Substitutions in a minibinder against acireductone dioxygenase

The target is a eukaryotic acireductone dioxygenase.

Target sequence: MKAYWFDNLPGDQRLPHDSGRPVDPEYLAALGVTHYYLPDDLESVDKIAAERSYKNRDQIEISPTLLPGYEEKVKNFFHEHLHEDEEIRYILGGGGYFDVRGKEDDWVRIRLEKGDLMIMPAGIYHRFTTDDQNYTKALRLFKEDPKWTPLKRGEETDANPFRKDYLSTQTPQAA

Starting binder sequence: GDANKDPSEREYDRNRAIFQAMDNRYEELKAQIKASGGDPVLQAQADALFDIMREFNKLNQPF

This is the structural model for those sequences.
Amino acid sequence: MKAYWFDNLPGDQRLPHDSGRPVDPEYLAALGVTHYYLPDDLESVDKIAAERSYKNRDQIEISPTLLPGYEEKVKNFFHEHLHEDEEIRYILGGGGYFDVRGKEDDWVRIRLEKGDLMIMPAGIYHRFTTDDQNYTKALRLFKEDPKWTPLKRGEETDANPFRKDYLSTQTPQAA
Amino acid sequence: GDANKDPSEREYDRNRAIFQAMDNRYEELKAQIKASGGDPVLQAQADALFDIMREFNKLNQPF
């Protein structure tokens, strides 16, 4: 219900861009994206963090009044990239969209809101935007020695070892 | 004009290069800490740099 195919139509990135075609949780899990709905449940977030060895955390709060250069920054967040580590976000308030590339290099749009915890694997191509309410507050979780650098999609990232390892998990297994 | 083409992409590329320079220095400090057997002055420098890197990342590419 919170994931659907991006409509590929022009317009503000912060609009829903809902094609009317839902993406089921099984397809999203097959991409390596893990999702939990944990409204007001930081105890469960802490348990997941302990299980996954998340050692550090901080908070971000993004709005036109709280983030200097908000409109420029929101455009920067929307540049397609990967990380050489997993990305873990728990939404504390507001909401936004994470787009991830599907198996056919098509955009899945994921709507996150308060209580959503999402984990994206290393090497997945993705982008982020706020929605038209222009507000996101999130808890960020990190492993002990995180690899934070966003790597812009291109020939270099297509050859990246973490990208290749990710794609190896996307090859259908023999039945 | 050409100067306005992809201003957000140019800022993105610049920020990535800046962050990489900070991370290279951080890796050097970690190696020096290991070689010194945990010199507390070097550890304080690494901790301060890590906090700056985290704030830079938060403001520029938190996702």
């Amino acid at each position: 219900m919170k994931a659907y195919w991006f409509d590929n139509l022009p317009g503000d990135q912060r609009l829903p861009h809902d094609s009317g075609r839902p993406v089921d949780p099984e397809y999203l899990a097959a991409l390596g994206v893990t999702h939990y709905y944990l409204p007001d449940d930081l105890e469960s977030v802490d348990k997941i963090a302990a299980e996954r060895s998340y050692k550090n955390r901080d908070q971000i709060e993004i709005s036109p009044t709280l983030l200097p250069g908000y409109e420029e920054k929101v455009k920067n967040f929307f540049h397609e990239h990967l990380h050489e580590d997993e990305e873990i976000r728990y939404i504390l308030g507001g909401g936004g969209y994470f787009d991830v590339r599907g198996k056919e290099d098509d955009w899945v749009r994921i709507r996150l809101e308060k209580g959503d915890l999402m984990i994206m694997p290393a090497g997945i191509y993705h982008r982020f935007t706020t929605d038209d309410q222009n507000y996101t507050k999130a808890l960020r979780l990190f492993k002990e020695d995180p690899k934070w650098t966003p790597l812009k999609r291109g020939e270099e990232t297509d050859a990246n070892p973490f990208r290749k390892d990710y794609l190896s998990t996307q090859t259908p297994q023999a039945a | 004009g050409d100067a306005n083409k992809d201003p957000s992409e140019r800022e993105y590329d610049r920020n990535r290069a800046i962050f990489q320079a900070m991370d290279n220095r951080y890796e050097e400090l970690k190696a020096q800490i290991k070689a010194s057997g945990g010199d507390p002055v070097l550890q304080a420098q690494a901790d301060a740099l890590f906090d700056i890197m985290r704030e830079f990342n938060k403001l520029n590419q938190p996702f």

All structures and outcomes described here are computed predictions rather than measurements, and real binding may differ.

1. The first mutant combines E9L and K58H. In the starting binder, Glu9 on helix 1 forms a salt bridge with target Lys152, while Lys58 on helix 2 touches target Ile60 and hydrogen-bonds to the Gln59 backbone. The pair is predicted to destabilize the complex and is discarded. Leu9 rests against target His79 and His58 still meets Ile60, but both polar interactions disappear. Either loss could be responsible.

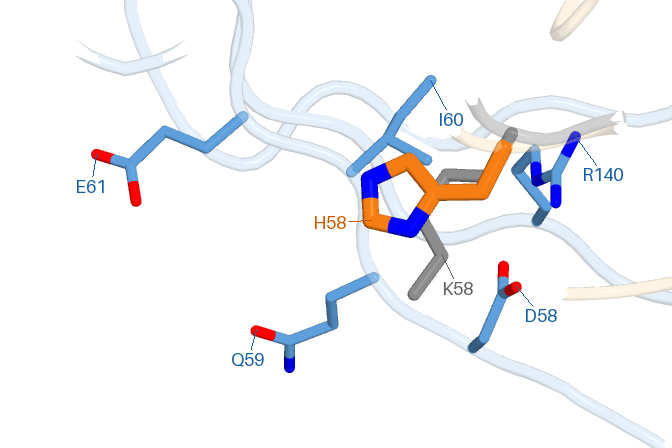
K58H near target Asp58, Gln59 and Ile60, with the old side chain in gray, the new one in orange and target residues in blue. In every panel, a dashed line is a polar contact in that particular model; the text follows the consensus of the predictions, so the two can differ.

2. E9D shortens the binder side chain that pairs with target Lys152. Predicted stability is essentially unchanged, so the starting design remains the current lead. Asp9 keeps the salt bridge and hydrogen-bonds to target His79, suggesting that an acid of either length serves here.

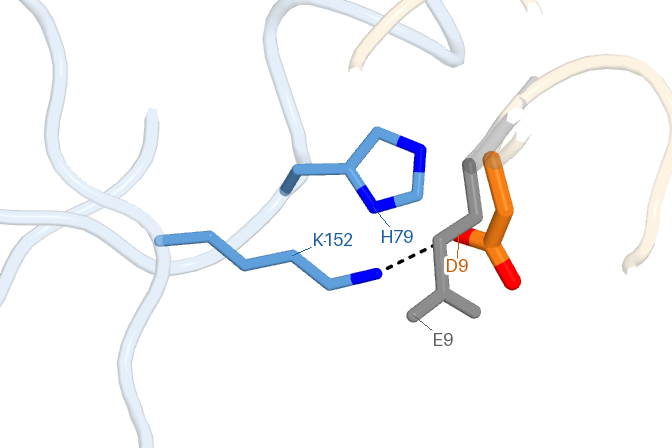
E9D with target His79 and Lys152.

3. Y12F removes the hydroxyl from a helix 1 ring that lies against target His79, Pro150 and Lys152. The substitution is predicted to stabilize the complex, and this mutant becomes the current lead. Phe12 retains those neighbors and adds target Asn76 and His81, with a backbone hydrogen bond to Asn76. Without the hydroxyl, the ring probably settles more closely into the site.

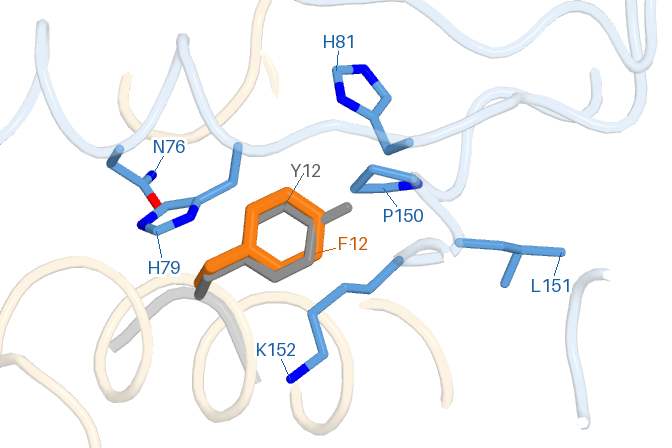
Y12F among target Asn76, His79, His81, Pro150 and Lys152.

4. D6S alters a binder loop residue that grazes target His79, and K58D reverses the charge of the lysine beside target Ile60. Together they are predicted to destabilize the complex, and neither is kept. Ser6 stays peripheral. The binder's new Asp58 forms a salt bridge with target Arg140 but lies near the target's own Asp58, where repulsion may outweigh that gain.

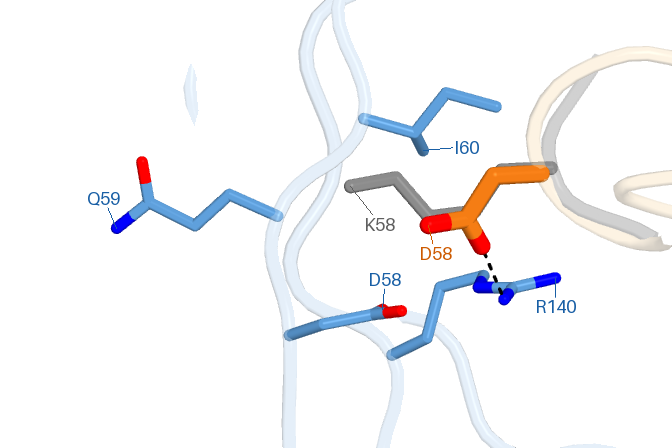
K58D with target Asp58, Ile60 and Arg140.

5. E9Q neutralizes a partner of target Lys152, while F63Y adds a hydroxyl to the binder's last residue, which occupies a pocket of target Ile60, Ile62, Arg89, Phe98 and Phe128. Destabilization is predicted, leaving the current lead in place. Gln9 loses the salt bridge, and Tyr63 shifts toward target Phe77, His81 and Pro150. The largely nonpolar pocket may disfavor a hydroxyl, although the two effects cannot be separated.

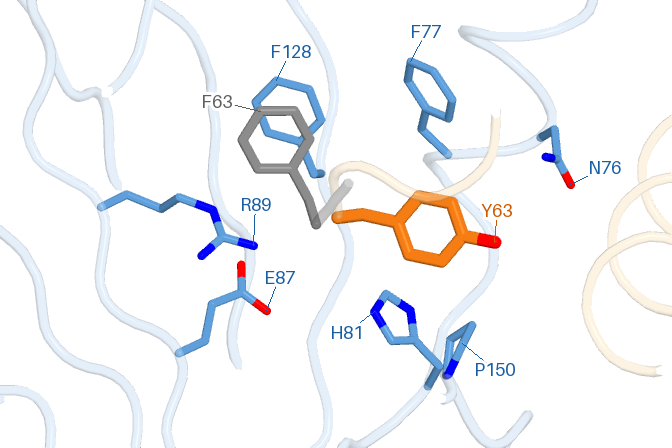
F63Y with target Phe77, His81, Phe128 and Pro150.

6. F12N replaces the binder ring beside target His79 and Pro150 with a small amide, and P62Y enlarges a loop residue that touches target Ile60 and Phe77. This combination is predicted to destabilize the complex severely and is rejected. No reliable bound arrangement emerges, so new contacts cannot be assigned. Lost aromatic packing and disruption of the proline-constrained tail are both plausible causes.

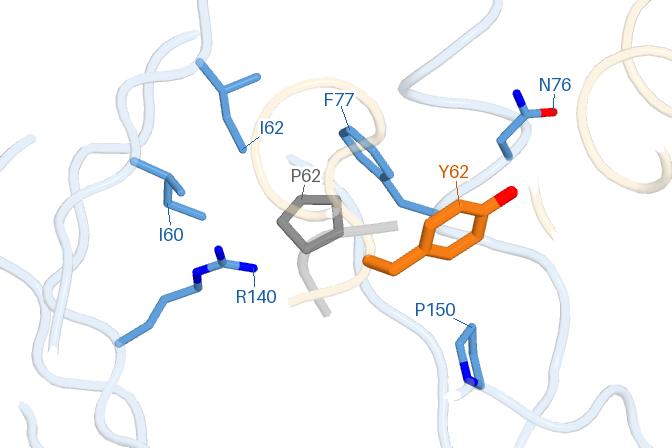
P62Y with target Ile60, Ile62, Phe77 and Arg140.

7. D13P places proline in helix 1, where binder Asp13 forms a salt bridge with target Lys152. It is predicted to destabilize the complex and is not retained. Pro13 makes no persistent target contact, and binder Glu9 and Phe12 lose backbone hydrogen bonds to the target. Besides removing the charge, proline probably distorts the helix, since it lacks a backbone amide hydrogen.

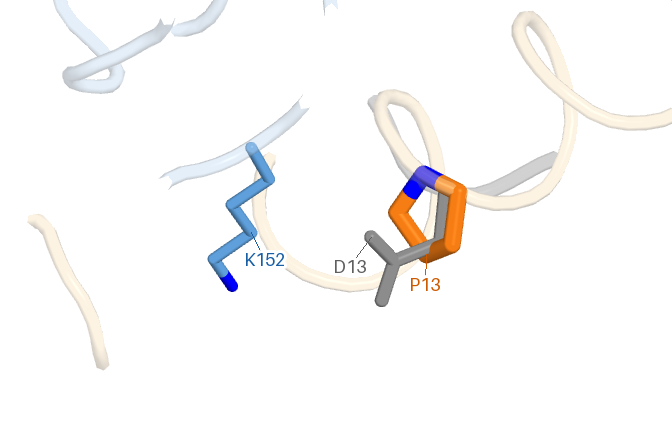
D13P with target Lys152.

8. S8A removes the helix 1 hydroxyl that hydrogen-bonds to target His79, and K58E replaces the lysine against target Ile60 with an acid. The prediction is a strongly destabilized complex, so the current lead stands. Ala8 still touches target Lys75 but loses the hydrogen bond, while Glu58 sits near target Asp58. Repulsion would agree with mutant 4, though the missing hydroxyl may also matter.

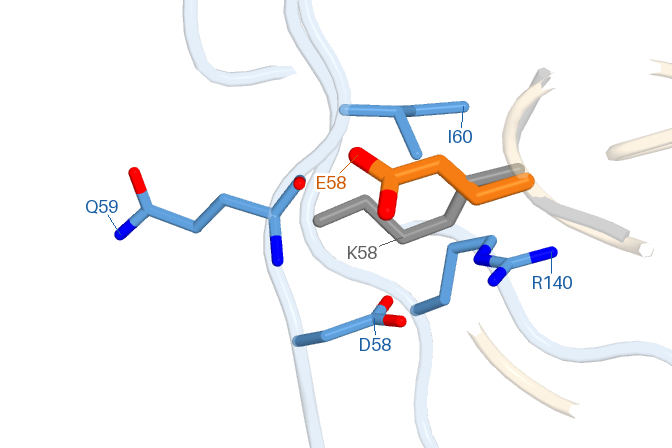
K58E with target Asp58, Ile60 and Arg140.

9. F63R puts a charged side chain in place of the binder ring enclosed by target Ile60, Ile62, Arg89, Phe98 and Phe128. Because it is predicted to destabilize the complex, phenylalanine stays. Arg63 loses the packing with Ile62, Arg89 and Phe98 and approaches target Arg140. A poorer nonpolar fit, perhaps compounded by like charges, is the likely cost.

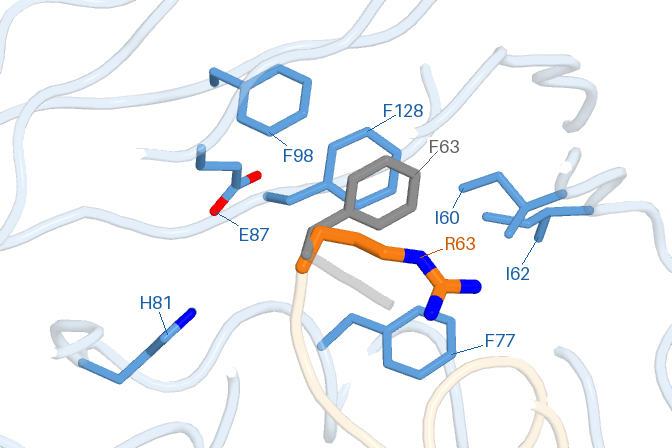
F63R among target Ile60, Ile62, Phe77, Phe98 and Phe128.

10. D6K changes the binder loop residue at the edge of target His79, and E27N neutralizes a helix 1 glutamate that pairs with target Lys147 but also lies near Asp145. Little change in stability is predicted, and the pair is not adopted. Neither new residue holds a lasting target contact. At position 27, the lost attraction and relieved repulsion may roughly cancel.

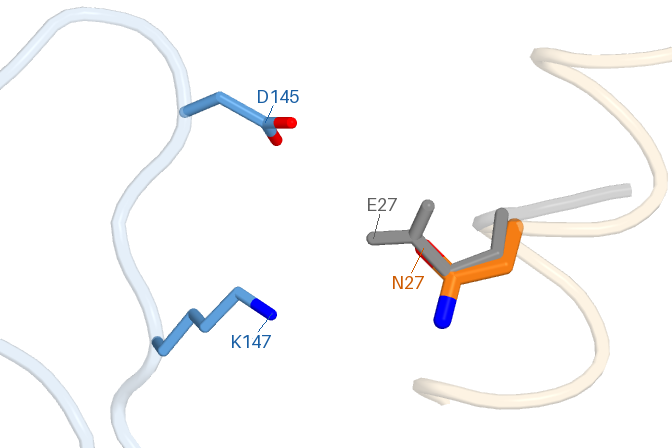
E27N with target Asp145 and Lys147.

11. R54M replaces a helix 2 arginine that rests on target Asp58 and Trp148. The complex is predicted to be about as stable as before, and the current lead is kept. Met54 preserves the Trp148 contact and exchanges Asp58 for target Phe142, so packing by a long side chain appears sufficient without the charge.

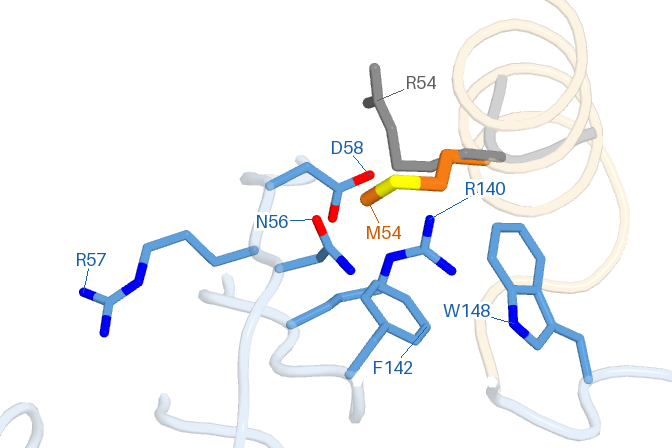
R54M with target Asp58, Phe142 and Trp148.

12. R16Q and N57S alter one residue on each binder helix. Arg16 only brushes target Thr149, Pro150 and Leu151, whereas Asn57 hydrogen-bonds to target Arg140 and touches Trp148. The pair is predicted to stabilize the complex greatly and enters the current lead. Gln16 lies against Pro150 and Leu151 and bonds to the target Lys152 backbone, while Ser57 preserves the asparagine's contacts. Binder Phe19 and Gln20 also gain backbone hydrogen bonds to Thr149. Helix 1 seems to seat more closely on this target loop, but neither substitution can be credited alone.

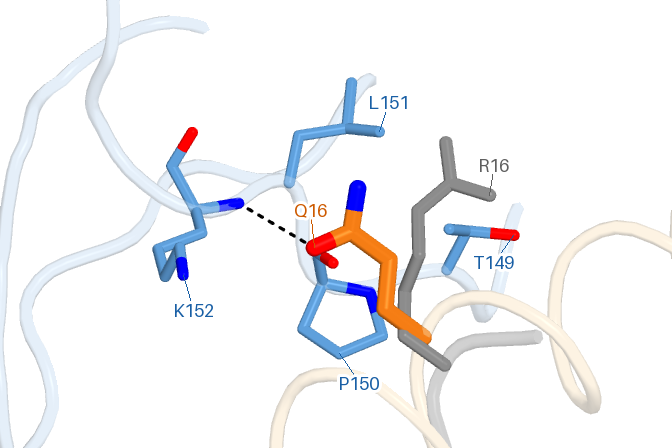
R16Q along target Thr149, Pro150, Leu151 and Lys152.

13. D6S, at the loop position skimming target His79, now accompanies M53Q, at a helix 2 methionine touching target Trp148. Stabilization is predicted, and both substitutions join the current lead. Gln53 keeps the packing and adds a hydrogen bond to Trp148, and the binder Pro62 backbone gains one to target Arg140. Since Ser6 remains marginal, Gln53 is the likelier contributor, although it is not tested alone.

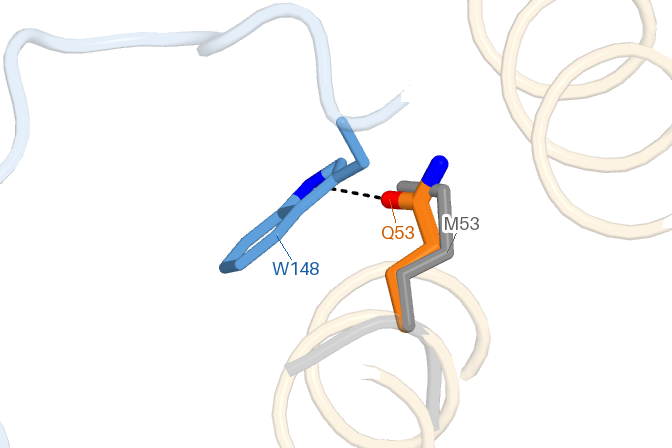
M53Q with target Trp148.

14. F12Y restores the hydroxyl on the binder ring beside target His79 and Pro150, while F63R replaces the ring in the target pocket around Ile62 and Phe98. These substitutions are predicted to destabilize the complex and are dropped. Tyr12 adds a hydrogen bond to the Pro150 backbone, and Arg63 pairs with target Glu87 but gives up most of the pocket. The new polar bonds apparently fail to compensate, consistent with mutants 3 and 9.

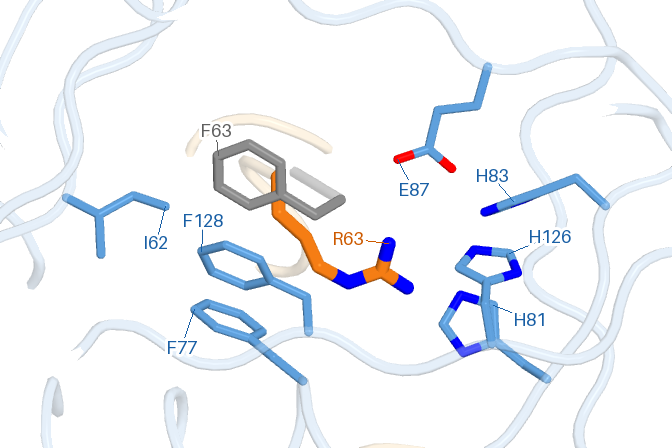
F63R with target Phe77, His81, Glu87 and Phe128.

15. S6Q lengthens the binder loop residue that scarcely reaches target His79. Its predicted effect is neutral, and serine is retained. Gln6 finds no consistent partner, which suggests that this position contributes little to the interface.

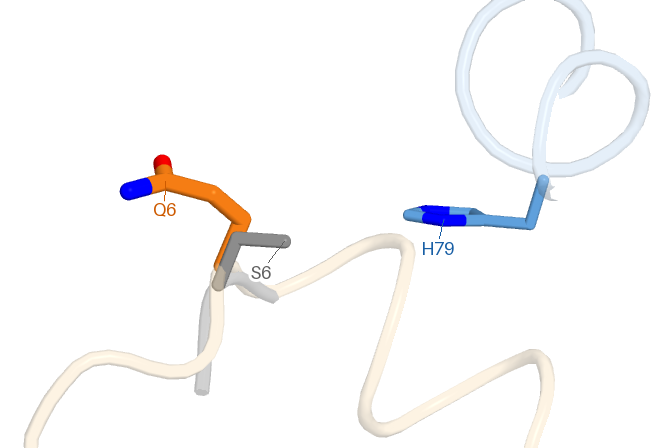
S6Q with target His79.

16. D23I and E27R replace two acids on helix 1. Binder Asp23 touches target Lys147 and hydrogen-bonds to Thr149 and the backbones of Trp148 and Thr149, while Glu27 has only a glancing contact with Lys147. A large destabilization is predicted, and the mutant is set aside. Ile23 keeps only packing with Trp148, Arg27 brings positive charge near Lys147, and binder Phe19 and Gln20 lose their bonds to Thr149. The broken network and the repulsion may both contribute.

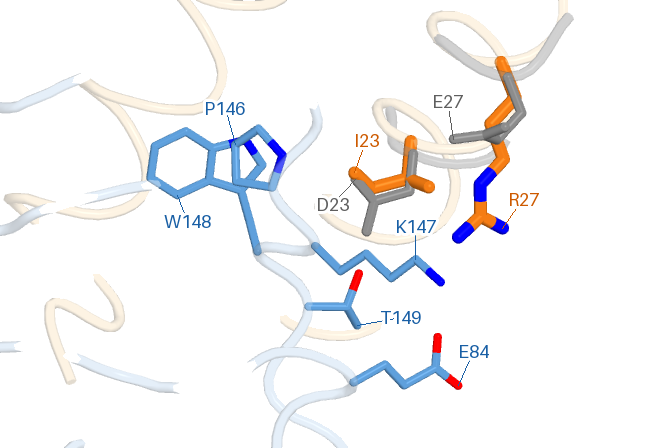
D23I and E27R with target Lys147, Trp148 and Thr149.

17. L59I and N60E change the end of helix 2, where the Leu59 backbone and Asn60 hydrogen-bond to target Lys73. Predicted stability hardly moves, so neither is carried forward. Ile59 now leans on Lys73 and Glu60 forms a salt bridge with it, apparently an even exchange for the earlier bonds.

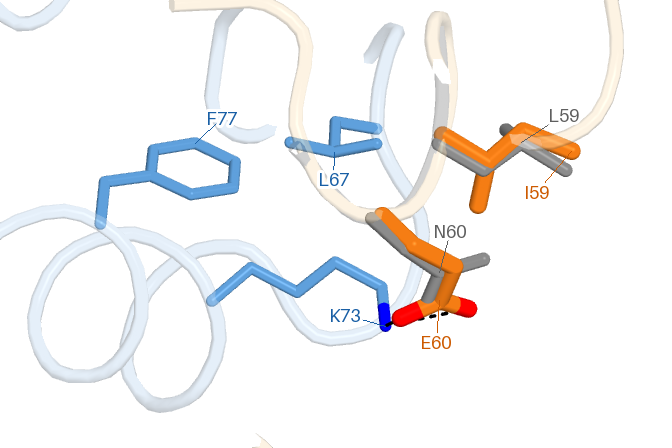
L59I and N60E with target Leu67, Lys73 and Phe77.

18. F12M replaces the binder ring contacting target Asn76, His79, His81, Pro150 and Lys152, and R54M replaces the arginine on target Asp58 and Trp148. The pair is predicted to destabilize the complex and is not kept. Met12 no longer touches Pro150, Met54 adds target Phe142, and binder Glu9 loses its salt bridge to Lys152. Because R54M alone is neutral in an earlier lead, loss of the ring is the more probable cause.

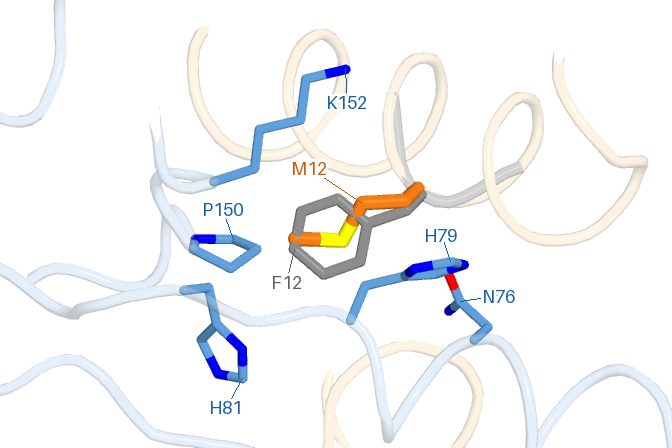
F12M among target Asn76, His79, His81, Pro150 and Lys152.

The best design overall is mutant 13, which carries D6S, Y12F, R16Q, M53Q and N57S and is predicted to form a far more stable complex than the starting binder.

Final binder sequence: GDANKSPSEREFDRNQAIFQAMDNRYEELKAQIKASGGDPVLQAQADALFDIQREFSKLNQPF

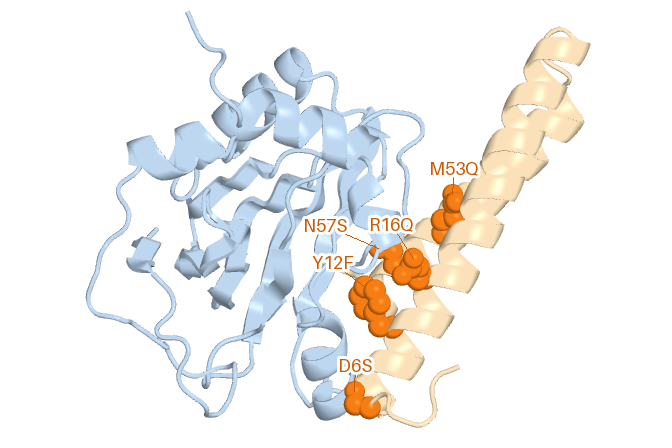
The final complex, with the target in pale blue, the binder in pale orange and side chains that differ from the start as orange spheres.

The predictions favor a binder anchored by phenylalanine at positions 12 and 63. Phe12 lies among target His79, His81 and Pro150, while Phe63, preceded by Pro62, fills the pocket around target Ile60, Ile62, Phe98 and Phe128. Along the target loop from Lys147 to Lys152, they favor side chains that both pack and hydrogen-bond, namely binder Gln16, Asp23 and Gln53, alongside the Phe19 ring and a small polar Ser57. Acids at binder positions 9 and 13 complement target Lys152, and Ser8 offers a hydroxyl to target His79. Several of these preferences rest on paired substitutions and remain tentative. Binder positions 6, 54, 59 and 60 appear more tolerant.

The predictions argue against tyrosine or a nonaromatic residue at binder positions 12 and 63, and against proline at position 13 within helix 1. They also suggest avoiding the loss of hydrogen bonding at position 23, an acid at position 58 beside target Asp58, and a positive charge at position 27 beside target Lys147.